Interface changes in a nanobody designed against a bacterial DUF503 protein

The starting design was a 122-residue nanobody modelled against a largely helical surface of a bacterial DUF503 domain-containing protein.

Target sequence: MGSSVFEVGDARLSDWTSRRRAATPPETKAVHVGTLEVGLAVHAAQSLKDRRRSVESLKRRIRNTFNAAVADLDDDPVPGRARIGVSCVSNDPRRLDAQMRAILEFIERVHLDLEVTDDAIEIIHL

Starting nanobody: QVQLQESGGGLVQAGGSLRLSCAVSGSIFSVKFMGWYRQAPGKQREFVASIDRGGDTLYRDSVKGRFTISRDNAKNTVYLQMNSLKPEDTAVYYCNALVLTDDDPSFPNEYWGQGTQVTVSS

Predicted complex (target, then binder):
């Protein structure tokens, strides 16, 4: 344990001199990050161009529909498969988990040339 | 509270046209996504068409070229123009929307209308 034996300010180490107390800011100031990692089969993709078109369309729809960051996670892409990452931030981890699941359901319902093959959702408290 | 109200359904002969409307009302900050689904008796609900906030549209293959989705952001209303209707298009059509409310403008919530019947006779 660090050498903090005092009650002071915020909870971070640079703010070591503090811990959360009943008089501290409400839980609504806590930062949580939701992540969704999705593996995709890209049906009928015969080239990397076909893959890019389908994946970029999905990423755009997610960004336009949800307040989310979206990235292609493949460094060395191949036709027929893709992996994307999605993230959101919130002060409410239960709502954030529900939102990540809503994004996953959205991906599954949008009738594109993409099929979800695996997924992982994590909620990270910072 | 957010409500979706469909209208425009009815009975039409094959080859005919109908225009469905869905108005979103309530404490709305933004309507992020709107779509139409349909369900025929004894079948699963299926996607028909969607339009997102950026205007990007997507259609089920069987309706491409016959159906057109559009939205009026000032009225928070989505439309589905259905041309060249076939008996296979007979179904209850449901409006779907992802909406940011005034109370929670950070994460959209999903809402469904109660459906409007479209019947295409041969």
């Amino acid at each position: 344990m660090g050498s903090s034996v005092f009650e002071v300010g915020d909870a971070r180490l640079s703010d070591w001199t503090s811990r959360r107390r009943a008089a501290t800011p409400p839980e609504t100031k806590a930062v949580h990050v939701g992540t969704l990692e999705v593996g995709l089969a890209v049906h009928a993709a015969q080239s990397l161009k076909d893959r890019r078109r389908s994946v970029e369309s999905l990423k755009r729809r997610i960004r336009n529909t949800f307040n989310a960051a979206v990235a292609d996670l493949d460094d060395d892409p191949v036709p027929g498969r893709a992996r994307i990452g999605v993230s959101c931030v919130s002060n409410d981890p239960r709502r954030l988990d529900a939102q990540m699941r809503a994004i996953l359901e959205f991906i599954e319902r949008v009738h594109l040339d993409l099929e979800v093959t695996d997924d992982a959702i994590e909620i990270i408290h910072l | 509270q957010v409500q979706l109200q469909e209208s425009g359904g009815g009975l039409v002969q094959a080859g005919g046209s109908l225009r469905l409307s869905c108005a979103v009302s309530g404490s709305i900050f933004s309507v992020k996504f709107m779509g139409w689904y349909r369900q025929a008796p004894g079948k699963q609900r299926e996607f028909v068409a969607s339009i997102d906030r950026g205007g990007d549209t997507l259609y089920r293959d069987s309706v491409k070229g016959r159906f057109t989705i559009s939205r009026d952001n000032a009225k928070n209303t989505v439309y589905l123009q259905m041309n060249s209707l076939k008996p296979e298009d007979t179904a209850v059509y449901y409006c779907n929307a992802l909406v940011l409310t005034d109370d929670d403008p950070s994460f959209p919530n999903e809402y469904w209308g109660q459906g409007t019947q479209v019947t295409v006779s041969s």

Numbering runs sequentially along each chain, and residues are the nanobody's unless assigned to the target. In CDR2, Ser50, Asp52, Arg53 and Asp56 made polar contacts around target Arg60, Arg61 and Asn64. Lys32 and Phe33 of CDR1, with Leu98 and Pro108 of CDR3, covered a patch formed by target Thr65, Phe66 and Phe106. Also in CDR3, Phe107 lay against the target's Arg95 helix, while Asp104 and Glu110 formed salt bridges with target Arg95 and Arg109, respectively. All structures and binding effects described here were computed rather than measured.

Step 1 combined Asp56→Val and Leu58→Tyr, which were predicted to hurt binding. Asp56 had paired with target Arg60, and Leu58 had rested against target Arg61 and Leu112. The variant could not be placed reliably, and either the lost charge or the larger ring may have been responsible.

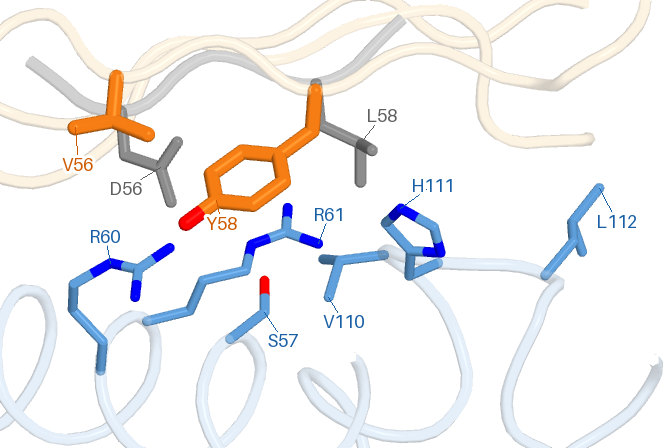
Asp56→Val and Leu58→Tyr near target Arg60, Arg61 and Leu112, with old side chains gray, new ones orange and target residues blue. In every panel, a dashed line is a polar contact in that particular model; a bond that most other predictions lack is treated as absent in the text.

In step 2, the predicted effect of Gly54→Thr was favorable. Glycine had only grazed target Asn64, whereas threonine packed against it, probably adding useful contact surface in this version of CDR2. This variant became the current lead.

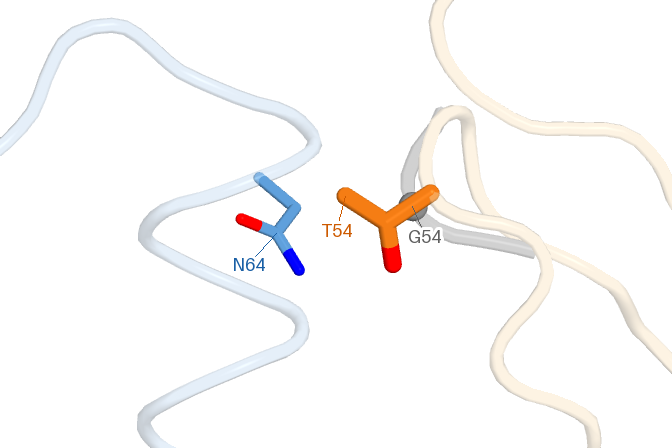
Gly54→Thr beside target Asn64.

The expected effect of Ser50→Thr with Phe107→Arg, in step 3, was much weaker binding. Ser50 had hydrogen-bonded to target Arg61, and Phe107 had packed against target Arg95, Leu96 and Gln99. No dependable pose emerged. A positive charge beside target Arg95 was a plausible cause, although the threonine may have contributed.

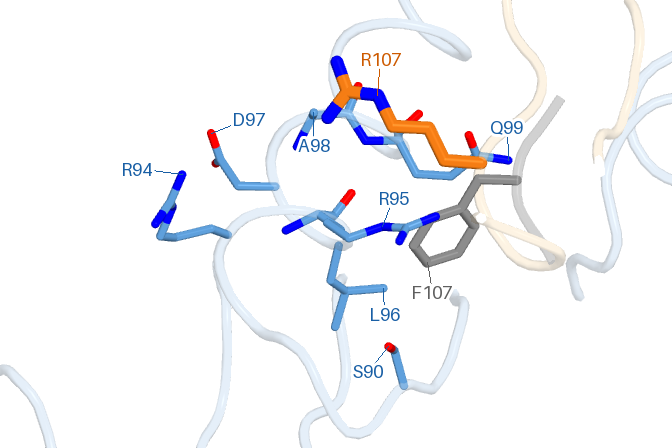
Phe107→Arg near target Arg95, Leu96 and Gln99, with the variant laid onto the earlier pose.

With Ile51→Gln and Leu58→Ile in step 4, predicted recognition of the target about equalled that of the current lead. Position 51 remained at the fringe of target Arg61. Position 58 kept target His111 and exchanged target Val110 for Arg61, suggesting room for a similar hydrophobic side chain, while Phe33 lost contact with target Thr65. Neither change was kept.

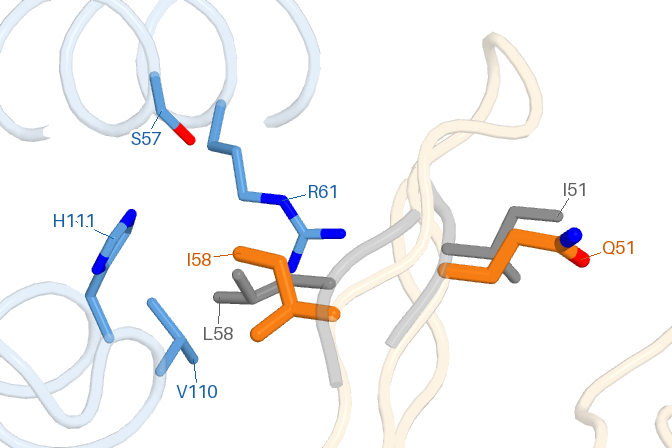
Ile51→Gln and Leu58→Ile with target Arg61, Val110 and His111.

For the Leu58→Val and Phe107→Leu variant of step 5, the modelled interface bound worse. Position 58 moved from target Val110 and His111 to Arg61 and Leu112. Leu107 touched target Ala98 and Gln99 but lacked the ring's contacts with target Arg95 and Leu96. Ser50 gained a backbone hydrogen bond to target Arg61, but Asp61 approached the like-charged target Asp113. The smaller side chains may have filled their sites less well.

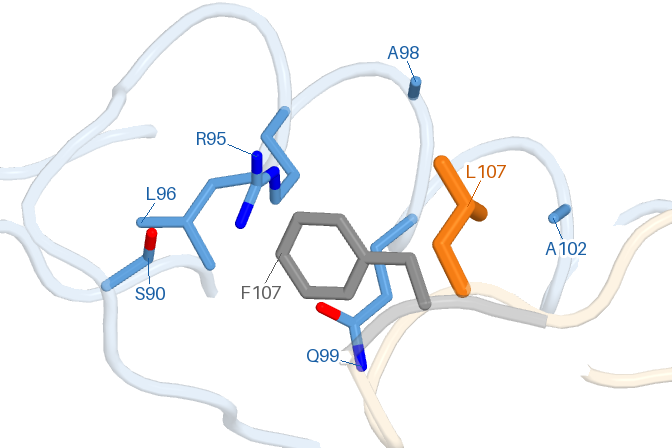
Phe107→Leu among target Arg95, Leu96, Ala98 and Gln99.

Step 6 introduced Lys32→His and Pro108→Leu, which were predicted to hurt binding severely. The original residues had contacted target Thr65 and Phe66, respectively, and the variant had no credible placement. Removing proline may have loosened CDR3, though its effect was not isolated.

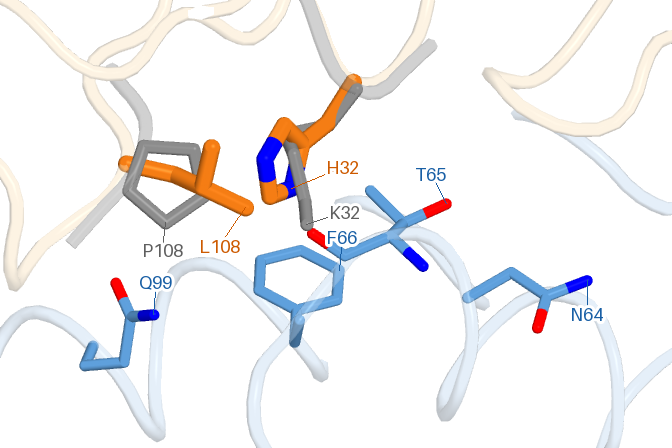
Lys32→His and Pro108→Leu near target Thr65 and Phe66.

In step 7, the computed effect of Leu98→Phe with Ser106→Gln was favorable. Phe98 met the same target residues as leucine, Thr65, Phe66 and Phe106, and its ring may have suited this aromatic patch better. Gln106 hydrogen-bonded to the backbone of target Val89, whereas the shorter serine had made no steady contact. Phe47 also gained contact with target Val110, while Ser50 lost its bond to target Arg61. Both changes entered the current lead, their separate contributions unresolved.

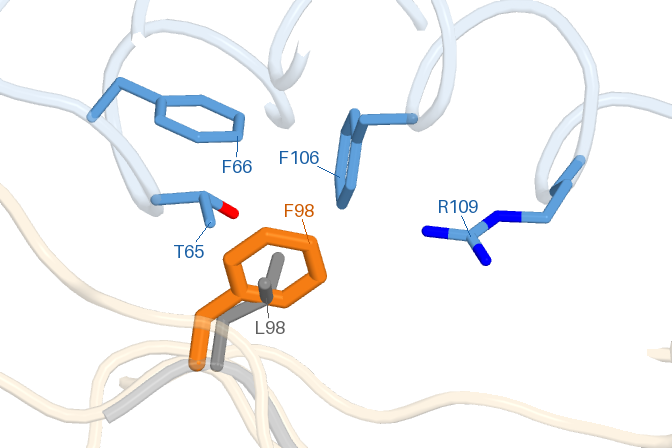
Leu98→Phe with target Thr65, Phe66 and Phe106.

The expected result of Asp52→Asn and Thr57→Asp, in step 8, was weaker binding. Asn52 touched target Asn64 without the aspartate's hydrogen bond, and position 57 lost its backbone hydrogen bond to target Arg61. Arg53 also released target Asn64, suggesting that these CDR2 contacts depended on one another.

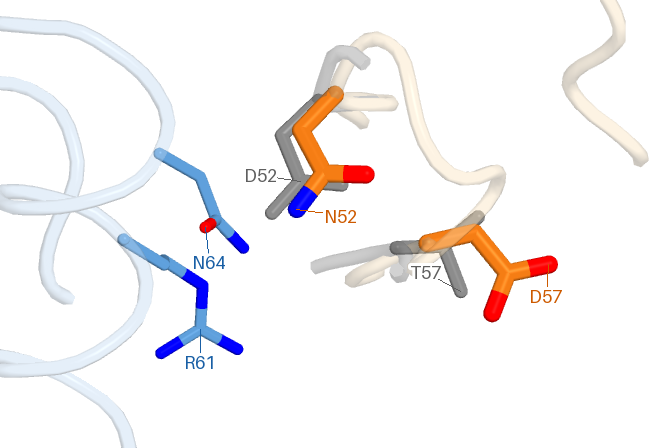
Asp52→Asn and Thr57→Asp with target Arg61 and Asn64.

With Asp104→Trp and Phe107→Pro in step 9, predicted recognition was far poorer than in the current lead. The pair removed both the acid that bridged to target Arg95 and the ring that covered target Ser90, Arg95, Leu96 and Gln99. No reliable pose remained, plausibly because CDR3 had lost neighboring anchors together.

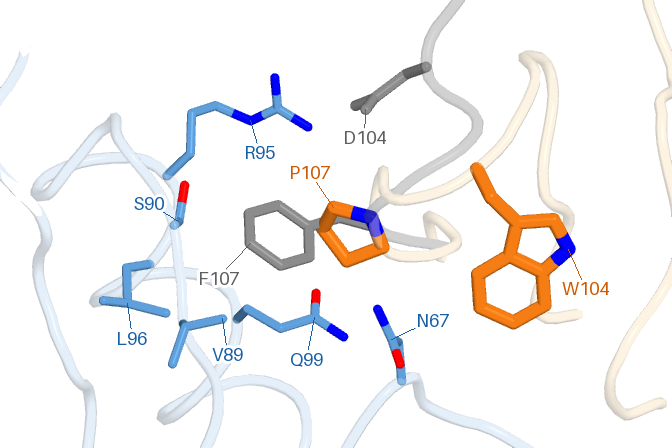
Asp104→Trp and Phe107→Pro near target Ser90, Arg95 and Leu96, with the variant laid onto the earlier pose.

For the Gln106→Pro variant of step 10, the modelled interface bound worse. Proline, which cannot donate a hydrogen bond, lost the link to the backbone of target Val89. The Asp104 salt bridge also disappeared, as did the packing of Phe33 on target Thr65 and Phe47 on target Val110. New contacts from Ser50, Leu58 and Pro105 apparently did not compensate.

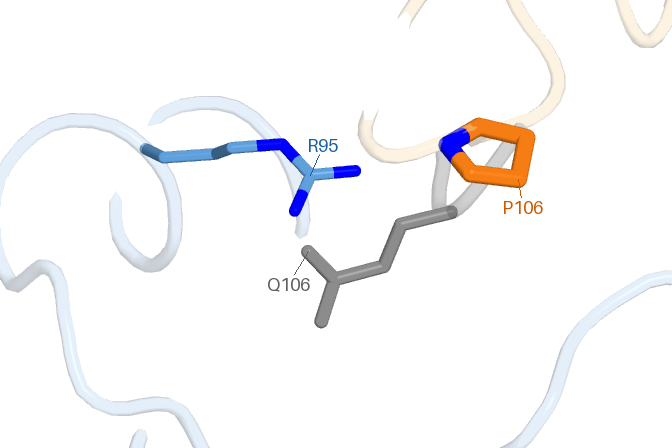
Gln106→Pro near target Arg95, with the old binder laid onto the new pose.

Step 11 made the single change Ser50→Arg, which was predicted to hurt binding greatly. Serine had only brushed target Arg61, and the variant could not be positioned with confidence. A long, positive side chain probably crowded the site or repelled that arginine.

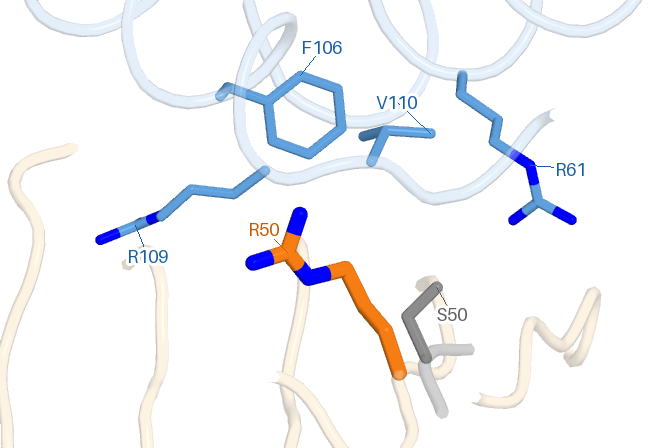
Ser50→Arg with target Arg61, Phe106, Arg109 and Val110.

In step 12, the predicted effect of Arg53→Ser with Asp102→Pro was favorable. Ser53 gave up arginine's packing on target Asn64 and its bond to that residue's backbone, while position 102 made no steady contact before or after. Phe107 gained target Cys88, and Leu58 lost target Arg61. These contacts did not readily explain the gain, although proline may have stiffened CDR3. Both changes were carried forward.

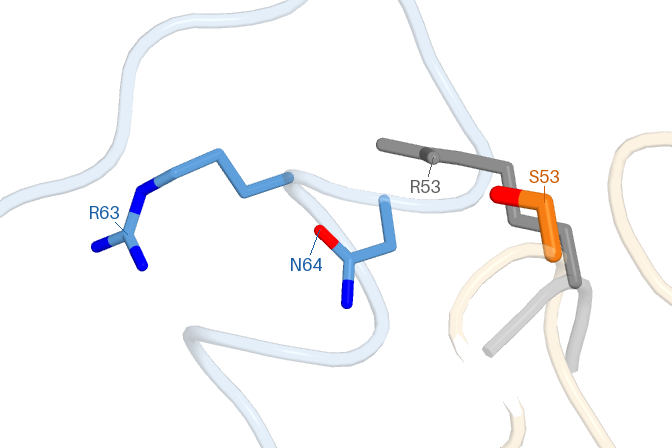
Arg53→Ser beside target Arg63 and Asn64.

The expected effect of Asp52→Leu and Asp56→Ser, in step 13, was much weaker binding. Asp52 had hydrogen-bonded to target Asn64, and Asp56 had made a salt bridge to target Arg60 and a backbone hydrogen bond to target Arg61. Neither replacement held a steady contact and the nanobody shifted, suggesting that one or both acids helped set its position.

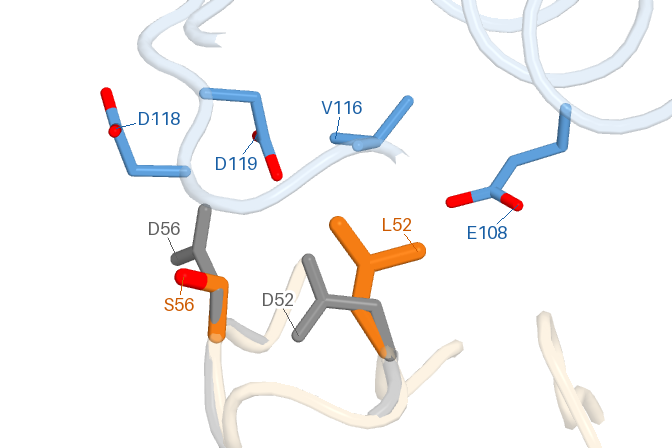
Asp52→Leu and Asp56→Ser with target Glu108, Val116, Asp118 and Asp119, the old binder laid onto the new pose.

With Thr54→Gly and Asn109→Asp in step 14, predicted recognition roughly matched that of the current lead. By then Thr54 only grazed target Asn64, as did glycine. Asp109 turned a marginal contact with target Arg95 into a salt bridge, and Ser53 and Phe107 gained hydrogen bonds to target Asn64 and Arg95, respectively. The added bonds brought no evident net benefit, and the pair was dropped.

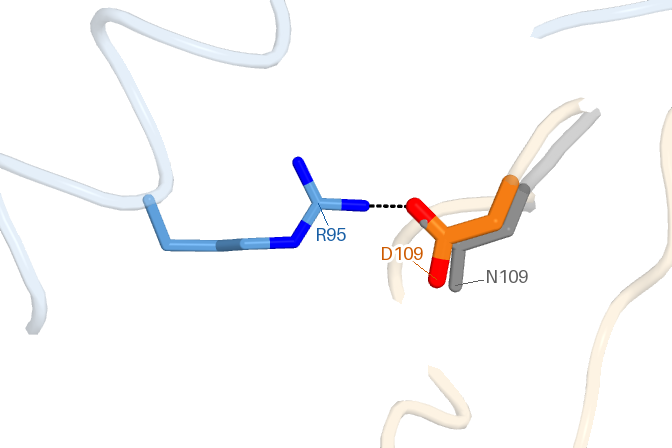
Asn109→Asp beside target Arg95.

For the Thr57→Ile variant of step 15, the modelled interface bound about as well. The backbone hydrogen bond to target Arg61 faded, perhaps offset by Thr54 bonding to target Asn64 and Asp56 packing against target Arg60. The current lead kept Thr57.

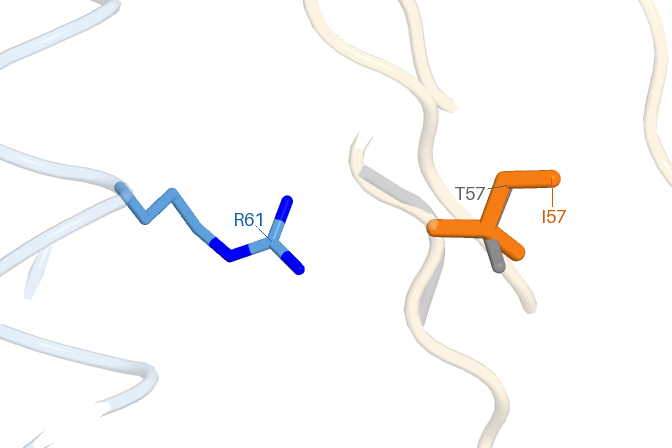
Thr57→Ile beside target Arg61.

Step 16 paired Ile28→Val with Asn109→Asp, which left predicted binding essentially unchanged. Neither residue at position 28 engaged the target steadily. Asn109 had brushed target Arg95, but here Asp109 made no lasting contact, casting doubt on its earlier salt bridge. Neither change was retained.

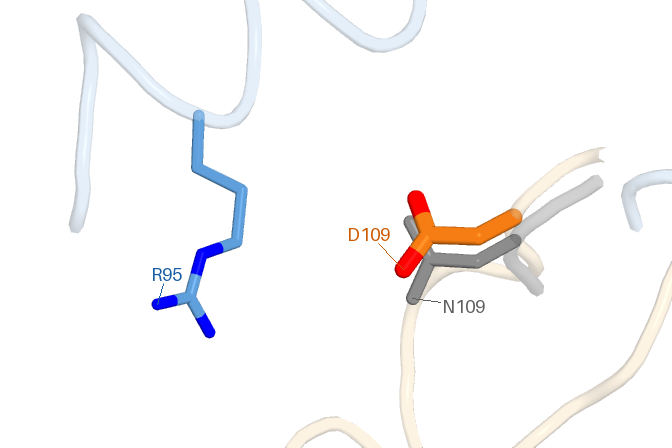
Asn109→Asp shown with target Arg95.

The best design was that of step 12, carrying Arg53→Ser, Gly54→Thr, Leu98→Phe, Asp102→Pro and Ser106→Gln. Its predicted binding was far better than that of the starting design, with moderate confidence in the modelled interface.

Final nanobody: QVQLQESGGGLVQAGGSLRLSCAVSGSIFSVKFMGWYRQAPGKQREFVASIDSTGDTLYRDSVKGRFTISRDNAKNTVYLQMNSLKPEDTAVYYCNAFVLTPDDPQFPNEYWGQGTQVTVSS

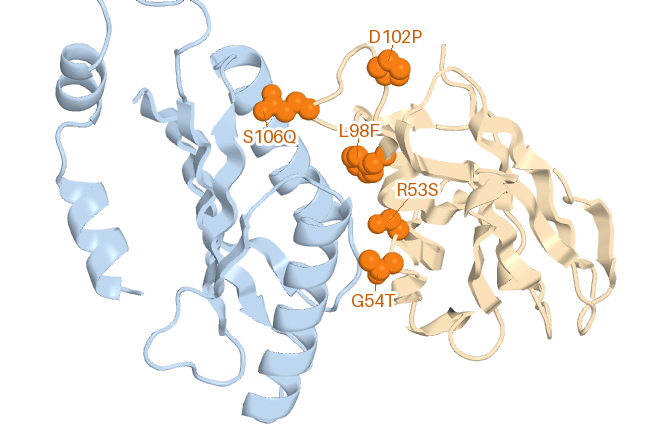
The final complex, with the target pale blue, the nanobody pale orange and side chains that differ from the start as orange spheres.

Overall, the predictions favored aromatic packing flanked by acids. Phe33, Phe98 and Pro108, with Lys32 alongside, covered the patch of target Thr65, Phe66 and Phe106, while Phe107 spanned target Cys88, Ser90, Arg95, Leu96 and Gln99. Asp56, Asp104 and Glu110 paired with target Arg60, Arg95 and Arg109, respectively, and Asp52 bonded to target Asn64. Position 106 did best with glutamine, which could hydrogen-bond to the target strand, at Ser90 in the final model. The models also favored a small residue at 50 and a leucine-sized hydrophobic one at 58, and tolerated isoleucine at 57. The clearest changes to avoid were arginine at 50 and proline at 106. Replacing Lys32, Asp52, Asp56, Asp104, Phe107 or Pro108 also accompanied weaker predicted binding, though each was tested only alongside another change.